# Editing a minibinder against a PqqD family protein

The binder covers an exposed strand edge on its target, along with a neighbouring loop, a largely nonpolar sheet face and part of the adjoining helices. The target is a PqqD family protein from unclassified Gemmatimonadota, and the sequence used may represent just one domain of it.

Target sequence: MRLPTADPQVICCGVAGGAVLLSTEQEVYYGLNTVGAYVWEHLPPVCQTVEQLSAALSALHPDVPVESIRADIQELLDALGAHGLVHSPVGAPTCDDSVAPHSVS

Starting binder sequence: SLFRRRGGEYFYLMFMATSEIMERILGREYESREEMRRAVRREFRPYEGVFDLEEMFEYFYENYEELRRVRRELRRRLRQ

Folding the sequences together gives this model.
């Protein structure tokens, strides 16, 4: 639902065919095509939800079912999260020092 | 990846590579497209079931000079 946020220690450099991310912590490079670069560039605060991003990409790719675009975005976000490149917008759930955005009630 | 087999146009992540792999691919010059193709495909052979290695090679080939610039900039930063 909500988009994760980019890790501040990840460096992104654009290339004609998309973008390259570098995890400076892991020293691993990740190549994104133009659509993947679009996703990265539209992480918060540009878009806030997967639905918003899916709709934006669907408008650019009318031949592709939006359900497929949403699934592709989610798989990319899951891969980025598994490698520490993005972080869930849900702060620490019930840990001490909960500074999560959800601490407001 | 199921995305790549569904026509391949939906896969957004073209590669994942350690700095050492990137250095081996981008820190040298190639005499031909075919020489680079063999080098890239050799480095990523363990990922053949995950990535389309030909599309991955084409990404490296088409963006070669920009990727070399990116690697040089990042290597400089890491040495600081």
């Amino acid at each position: 639902m909500r988009l994760p946020t980019a890790d501040p220690q990840v460096i992104c450099c654009g290339v004609a065919g998309g973008a390259v991310l570098l995890s400076t912590e892991q020293e691993v490079y990740y190549g994104l095509n133009t659509v993947g670069a679009y996703v990265w560039e539209h992480l918060p605060p540009v878009c806030q939800t997967v639905e918003q991003l899916s709709a934006a990409l669907s408008a650019l790719h009318p031949d592709v079912p939006v359900e497929s675009i949403r699934a592709d975005i989610q798989e990319l976000l899951d891969a980025l999260g598994a490698h520490g490149l993005v972080h869930s917008p849900v702060g620490a759930p019930t840990c001490d020092d909960s500074v999560a955005p959800h601490s407001v009630s | 990846s199921l995305f790549r087999r569904r026509g391949g146009e939906y896969f957004y992540l073209m590669f994942m590579a350690t700095s050492e792999i990137m250095e081996r691919i981008l820190g040298r010059e190639y005499e031909s497209r075919e020489e680079m193709r063999r080098a890239v495909r050799r480095e990523f052979r363990p990922y053949e079931g995950v990535f389309d290695l030909e599309e991955m090679f084409e990404y490296f080939y088409e963006n070669y000079e920009e990727l070399r610039r990116v690697r040089r900039e990042l290597r400089r930063r890491l040495r600081q």

The binder has 80 residues. Its strand 1 pairs with target Tyr29 and Gly31, its helix 3 lies across the sheet and loop, and its N-terminal loop reaches the target's helices. All structures and effects on binding described here are inferred by computation, not measured. Each trial edits the template, meaning the best design so far, and is compared with it.

Trial 1. L13F and R77F together increase predicted affinity. In the binder's N-terminal loop, Leu13 only grazes the target, whereas Phe13 settles among target Tyr30, Leu32, Ala79, Leu80, His83 and Leu85. The larger ring appears to fill a hydrophobic pocket between strand and helix, although binder Phe11 and Tyr12 lose their hydrogen bonds to target Asn33. On helix 3, Phe77 rests on target Ile11 as the arginine does, giving it a nonpolar partner. Neither edit can be credited alone, and both enter the template.

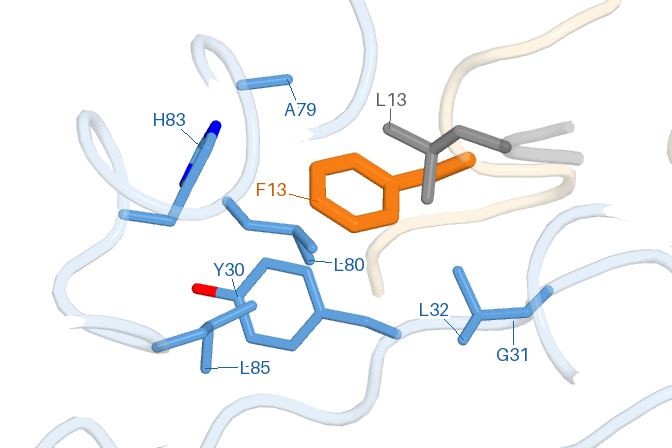
L13F beside target Tyr30, Leu32, Leu80 and His83, with the old side chain in gray, the new one in orange and target residues in blue. These views use one predicted model apiece and draw its polar contacts as dashes; only those that persist from model to model count as bonds in the text.

Trial 2. A17L leaves predicted affinity about the same. With either side chain, this strand 1 position makes a backbone hydrogen bond to target Tyr29. Leucine adds no packing of its own, which may be why the extra bulk brings no benefit. The template keeps Ala17.

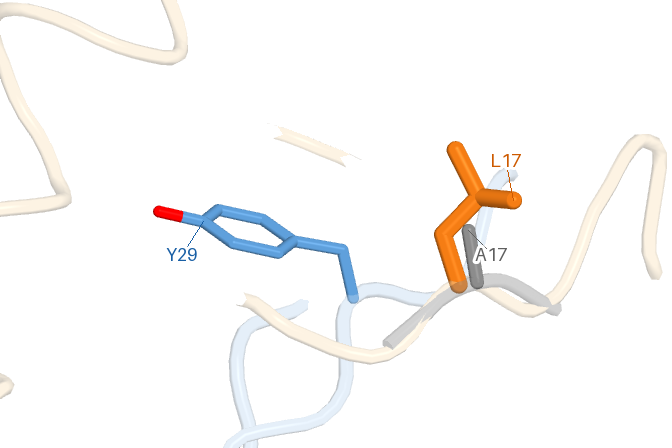
A17L next to target Tyr29.

Trial 3. With M22F and L74R, predicted affinity decreases sharply. On helix 1, Phe22 leans on target Tyr29 just as methionine does. On helix 3, Arg74 gains a salt bridge to target Glu27 and a hydrogen bond to Tyr29, but gives up leucine's contact with target Ile11. Placing a charge on this nonpolar patch may cost more than the polar bonds return, though M22F could share the blame. Both edits are dropped.

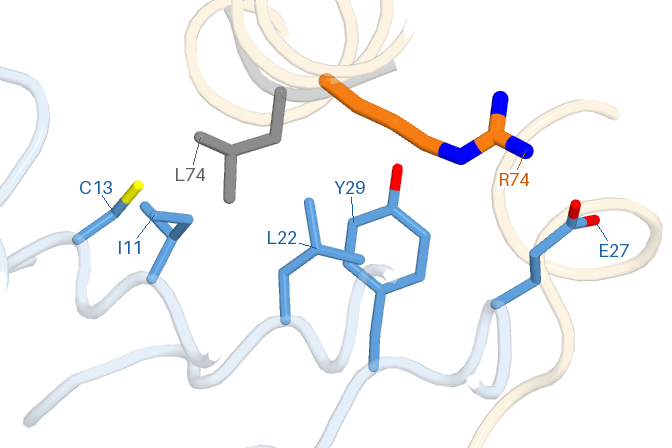
L74R among target Ile11, Cys13, Leu22, Glu27 and Tyr29.

Trial 4. E66D is superior by the score. Like glutamate, the shorter aspartate on helix 3 touches target Val15 and hydrogen bonds to the backbone of Ala16, though it no longer packs against that alanine. Binder Arg79 also gains a backbone hydrogen bond to target Glu27. A less flexible side chain may hold the target's loop at a lower entropic cost, but the contacts do not settle the reason. Asp66 is carried forward.

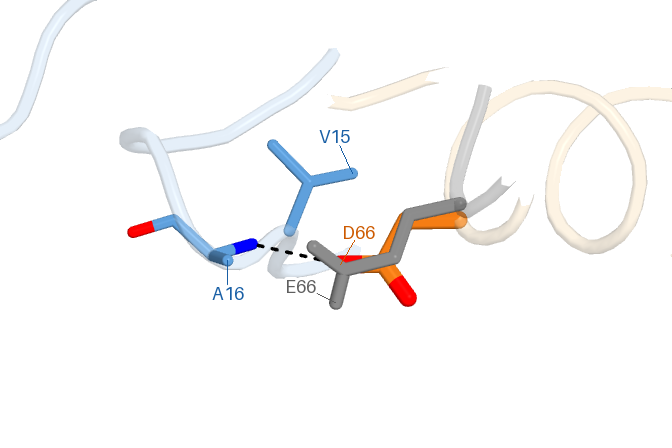
E66D beside target Val15 and Ala16.

Trial 5. The pair F15Y and L74F is far inferior by the score. In strand 1, Tyr15 keeps its backbone pairing with target Gly31 but loses phenylalanine's packing against target Val20, Tyr29 and Tyr30. Phe74 retains leucine's partners and adds target Val20 and Leu21. The new hydroxyl may be poorly accommodated, or the two enlarged residues may crowd the same sheet face. The template is unchanged.

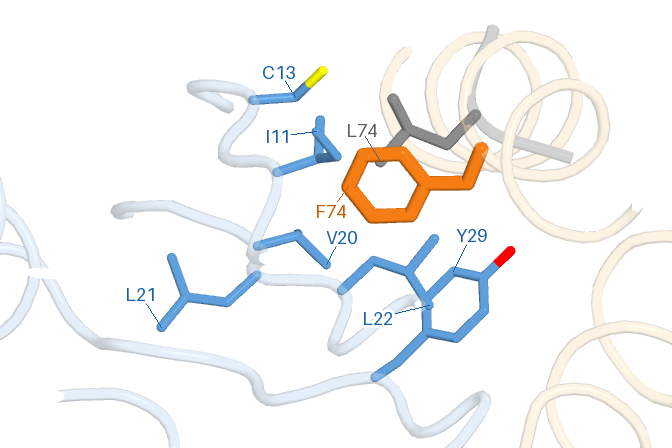
L74F with target Ile11, Cys13, Val20, Leu21, Leu22 and Tyr29.

Trial 6. M16R with S19P increases predicted affinity. In strand 1, Met16 lies against target Tyr30 and His83, while Arg16 lies along Val28 and Tyr30 and hydrogen bonds to the latter. In helix 1, Pro19 trades serine's backbone hydrogen bond with target Glu27 for packing against Glu27 and Tyr29. Arginine's long stem and polar tip suit a tyrosine, and proline may stiffen the start of the helix. Their separate effects are unknown, and both join the template.

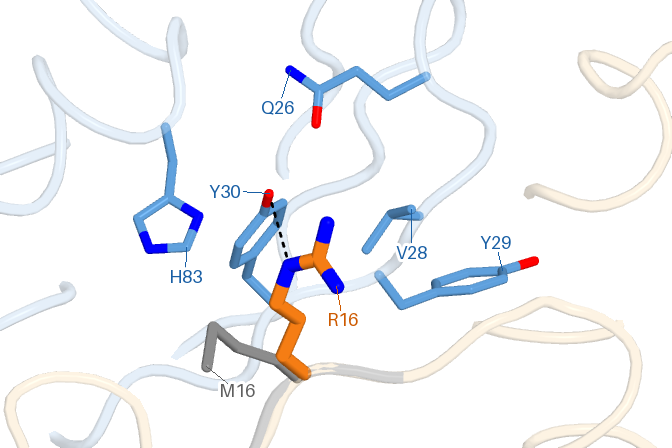
M16R near target Val28, Tyr30 and His83.

Trial 7. Y59E causes a large decrease in predicted affinity. Tyr59, on helix 3, packs against target Gly17 and Leu32 and hydrogen bonds to the backbone of Ala19 and Leu32. Glutamate makes no lasting contact, presumably because it lacks both the reach and the flat nonpolar surface of tyrosine. Tyr59 stays.

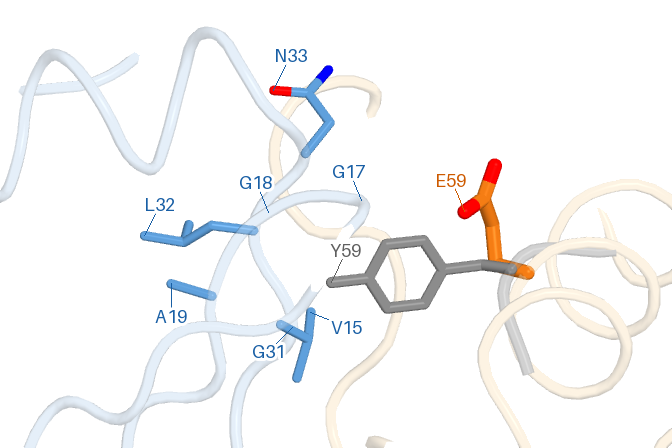
Y59E with target Gly17, Ala19 and Leu32.

Trial 8. A design carrying F3Q and R71Y is inferior by the score. Phe3, in the N-terminal loop, sits against target Val35, Gly36, Asp72 and Leu76, whereas Gln3 finds no stable partner. Binder Ser1 and Leu2 lose contacts too. On helix 3, Tyr71 packs against target Tyr29, which arginine only brushes. A loosened N-terminus plausibly outweighs that gain, although the edits are not tested apart. Neither is kept.

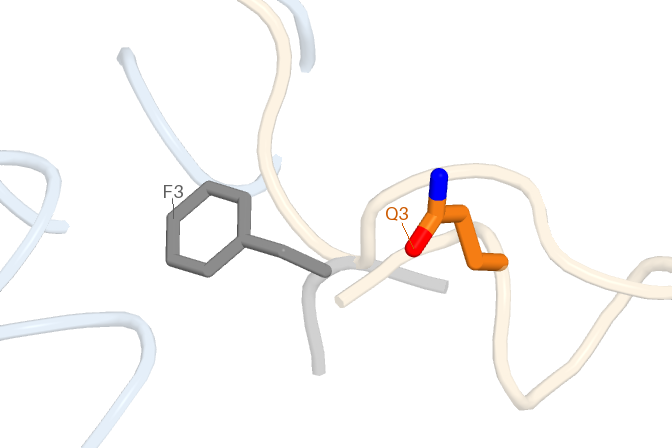
F3Q, with the old binder laid onto the new pose and no target residue close enough to draw.

Trial 9. Y59W decreases predicted affinity and is set aside. Tryptophan hydrogen bonds to the backbone of target Gly17, but loses tyrosine's packing and its bonds to target Ala19 and Leu32. The binder also shifts on the target, rearranging its N-terminal contacts. An aromatic ring alone seems insufficient here: the site probably depends on tyrosine's shape and the placement of its hydroxyl.

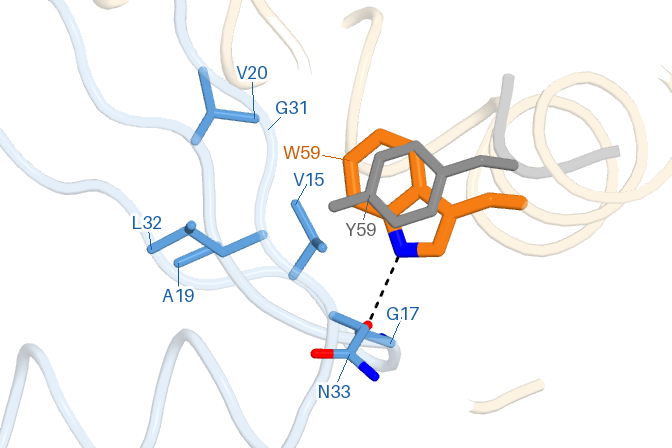
Y59W beside target Gly17, Ala19 and Leu32.

Trial 10. Combining E31R with Y59W gives a design that is inferior by the score. Binder position 31 lies in a loop and has no persistent contact with the target as either glutamate or arginine. Trp59 again holds only the backbone of target Gly17. The result resembles that of Y59W alone, suggesting that the charge reversal does little. Both edits are discarded.

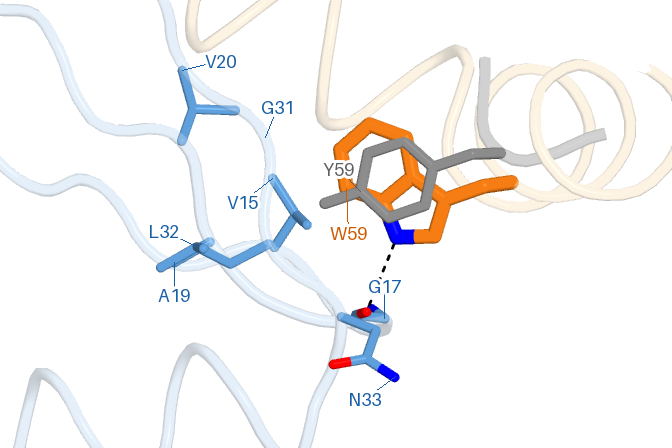
Y59W in trial 10, with target Gly17, Ala19, Val20 and Leu32.

Trial 11. After E48A, predicted affinity is essentially unchanged. This binder loop position does not engage the target before or after the edit, so removing its charge probably matters little to the interface. The template retains Glu48.

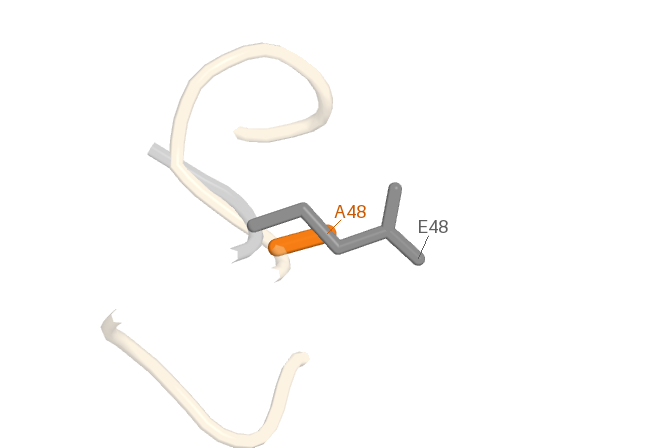
E48A, with no target residue near enough to be shown.

Trial 12. Y59N is far inferior by the score. Asparagine keeps none of tyrosine's contacts with target Gly17, Ala19 and Leu32. Because a neutral residue fares poorly here, as glutamate does, the loss of the ring and its hydroxyl is a likelier explanation than charge alone. The edit is not adopted.

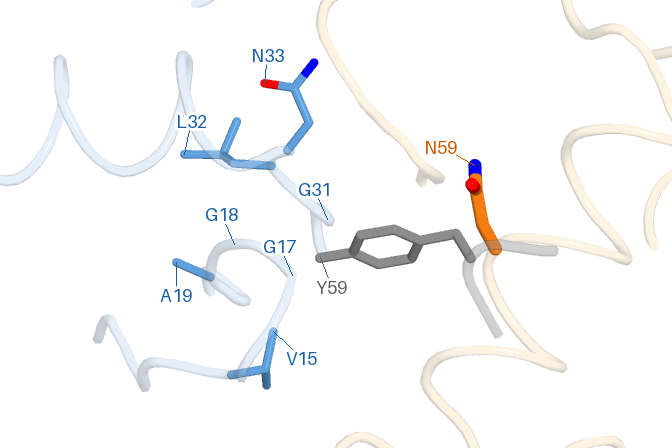
Y59N near target Gly17, Ala19 and Leu32.

Trial 13. With A17K, predicted affinity decreases steeply. The strand's backbone bond to target Tyr29 survives, but the binder changes position. Its Ser1 and Leu2 lose contacts, while its Phe11 moves against target Val35, His61 and Ile69. Since leucine is tolerated in an earlier template, charge may matter more than bulk, though the local contacts reveal no cause. Ala17 remains.

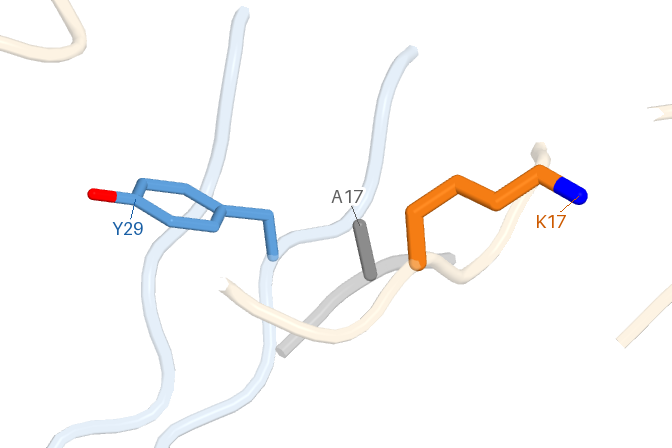
A17K beside target Tyr29.

Trial 14. A17Q decreases predicted affinity, though less than lysine does. The backbone bond to target Tyr29 again persists while the binder shifts and its first two residues lose contacts. Taken together, the variants suggest that position 17 tolerates nonpolar side chains better than long polar ones. The template stays as it is.

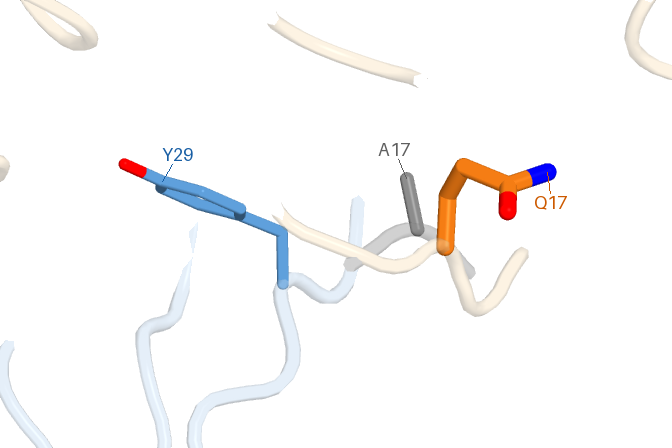
A17Q beside target Tyr29.

Trial 15. F3Q together with F77R is far inferior by the score. Gln3 again loses phenylalanine's hold on the target's helices, and the binder moves. Arg77, a return to the starting residue, still touches target Ile11. The larger drop than in trial 8 hints that phenylalanine is preferable at position 77, but that trial also includes R71Y, so the comparison is imperfect. Neither edit is retained.

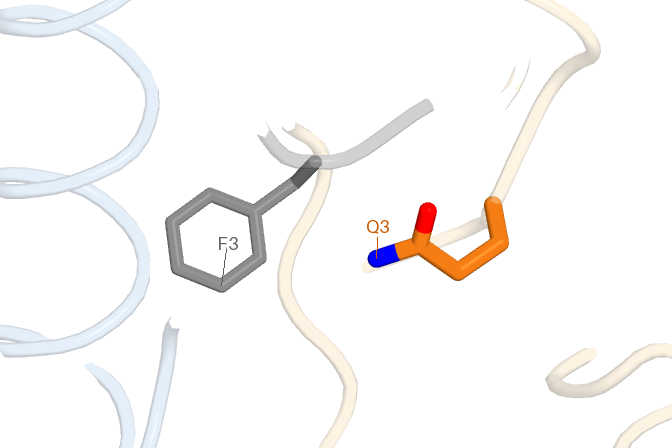
F3Q in trial 15, with the old binder overlaid on the new pose and no target residue within drawing range.

Trial 16. M14Q and L67W greatly decrease predicted affinity. In strand 1, Gln14 keeps the backbone pairing with target Gly31 but loses methionine's contact with Leu32. On helix 3, Trp67 presses on target Val20, which leucine only skims. Binder Tyr59 loses its bond to target Ala19 and its packing on Leu32, and binder Arg16 loses its bond to target Tyr30. Either the added polarity or the added bulk could disturb this cluster, and both edits are rejected.

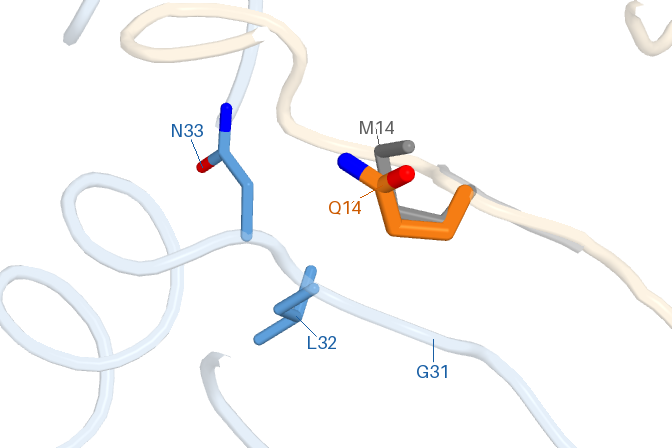
M14Q with target Gly31, Leu32 and Asn33.

The best design overall is the template established in trial 6, carrying L13F, M16R, S19P, E66D and R77F. It is far superior to the starting design by the score, and its interface is predicted with confidence.

Final binder sequence: SLFRRRGGEYFYFMFRATPEIMERILGREYESREEMRRAVRREFRPYEGVFDLEEMFEYFYENYEDLRRVRRELRRFLRQ

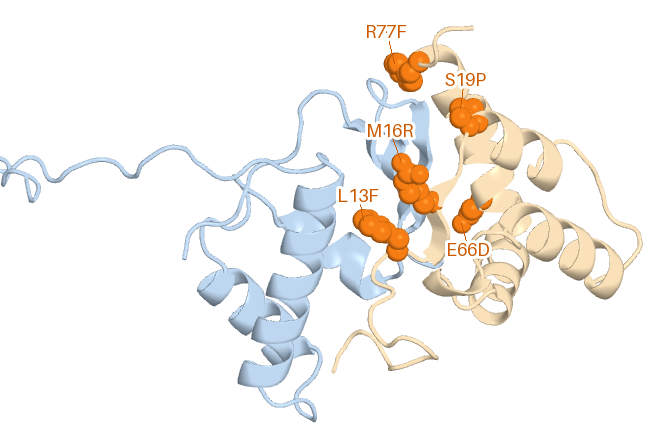
The whole final complex, with the target in pale blue, the binder in pale orange and side chains that differ from the start as orange spheres.

The predictions favor a binder that pairs its strand with target Tyr29 and Gly31 and surrounds that pairing with fitted nonpolar side chains. The clearest preference is for tyrosine at binder position 59, where it both packs and hydrogen bonds to the target's backbone. Aspartate is favored over glutamate at position 66, beside the target's loop, and alanine is sufficient at 17.

Evidence from paired edits is less certain. It favors binder Phe3 and Phe13 against the target's helices, Met14 and Phe15 along the strand, and Leu74 and Phe77 on the patch around target Ile11. Binder Arg16 and Pro19 are favored together beside the target's strand.

The predictions argue against replacing binder Tyr59, even with tryptophan, and against lysine or glutamine at 17. More tentatively, they disfavor polar residues at 3, 14 and 74, and extra bulk over the target's sheet. A new salt bridge or a broader contact does not ensure higher predicted affinity when existing packing is lost along the way.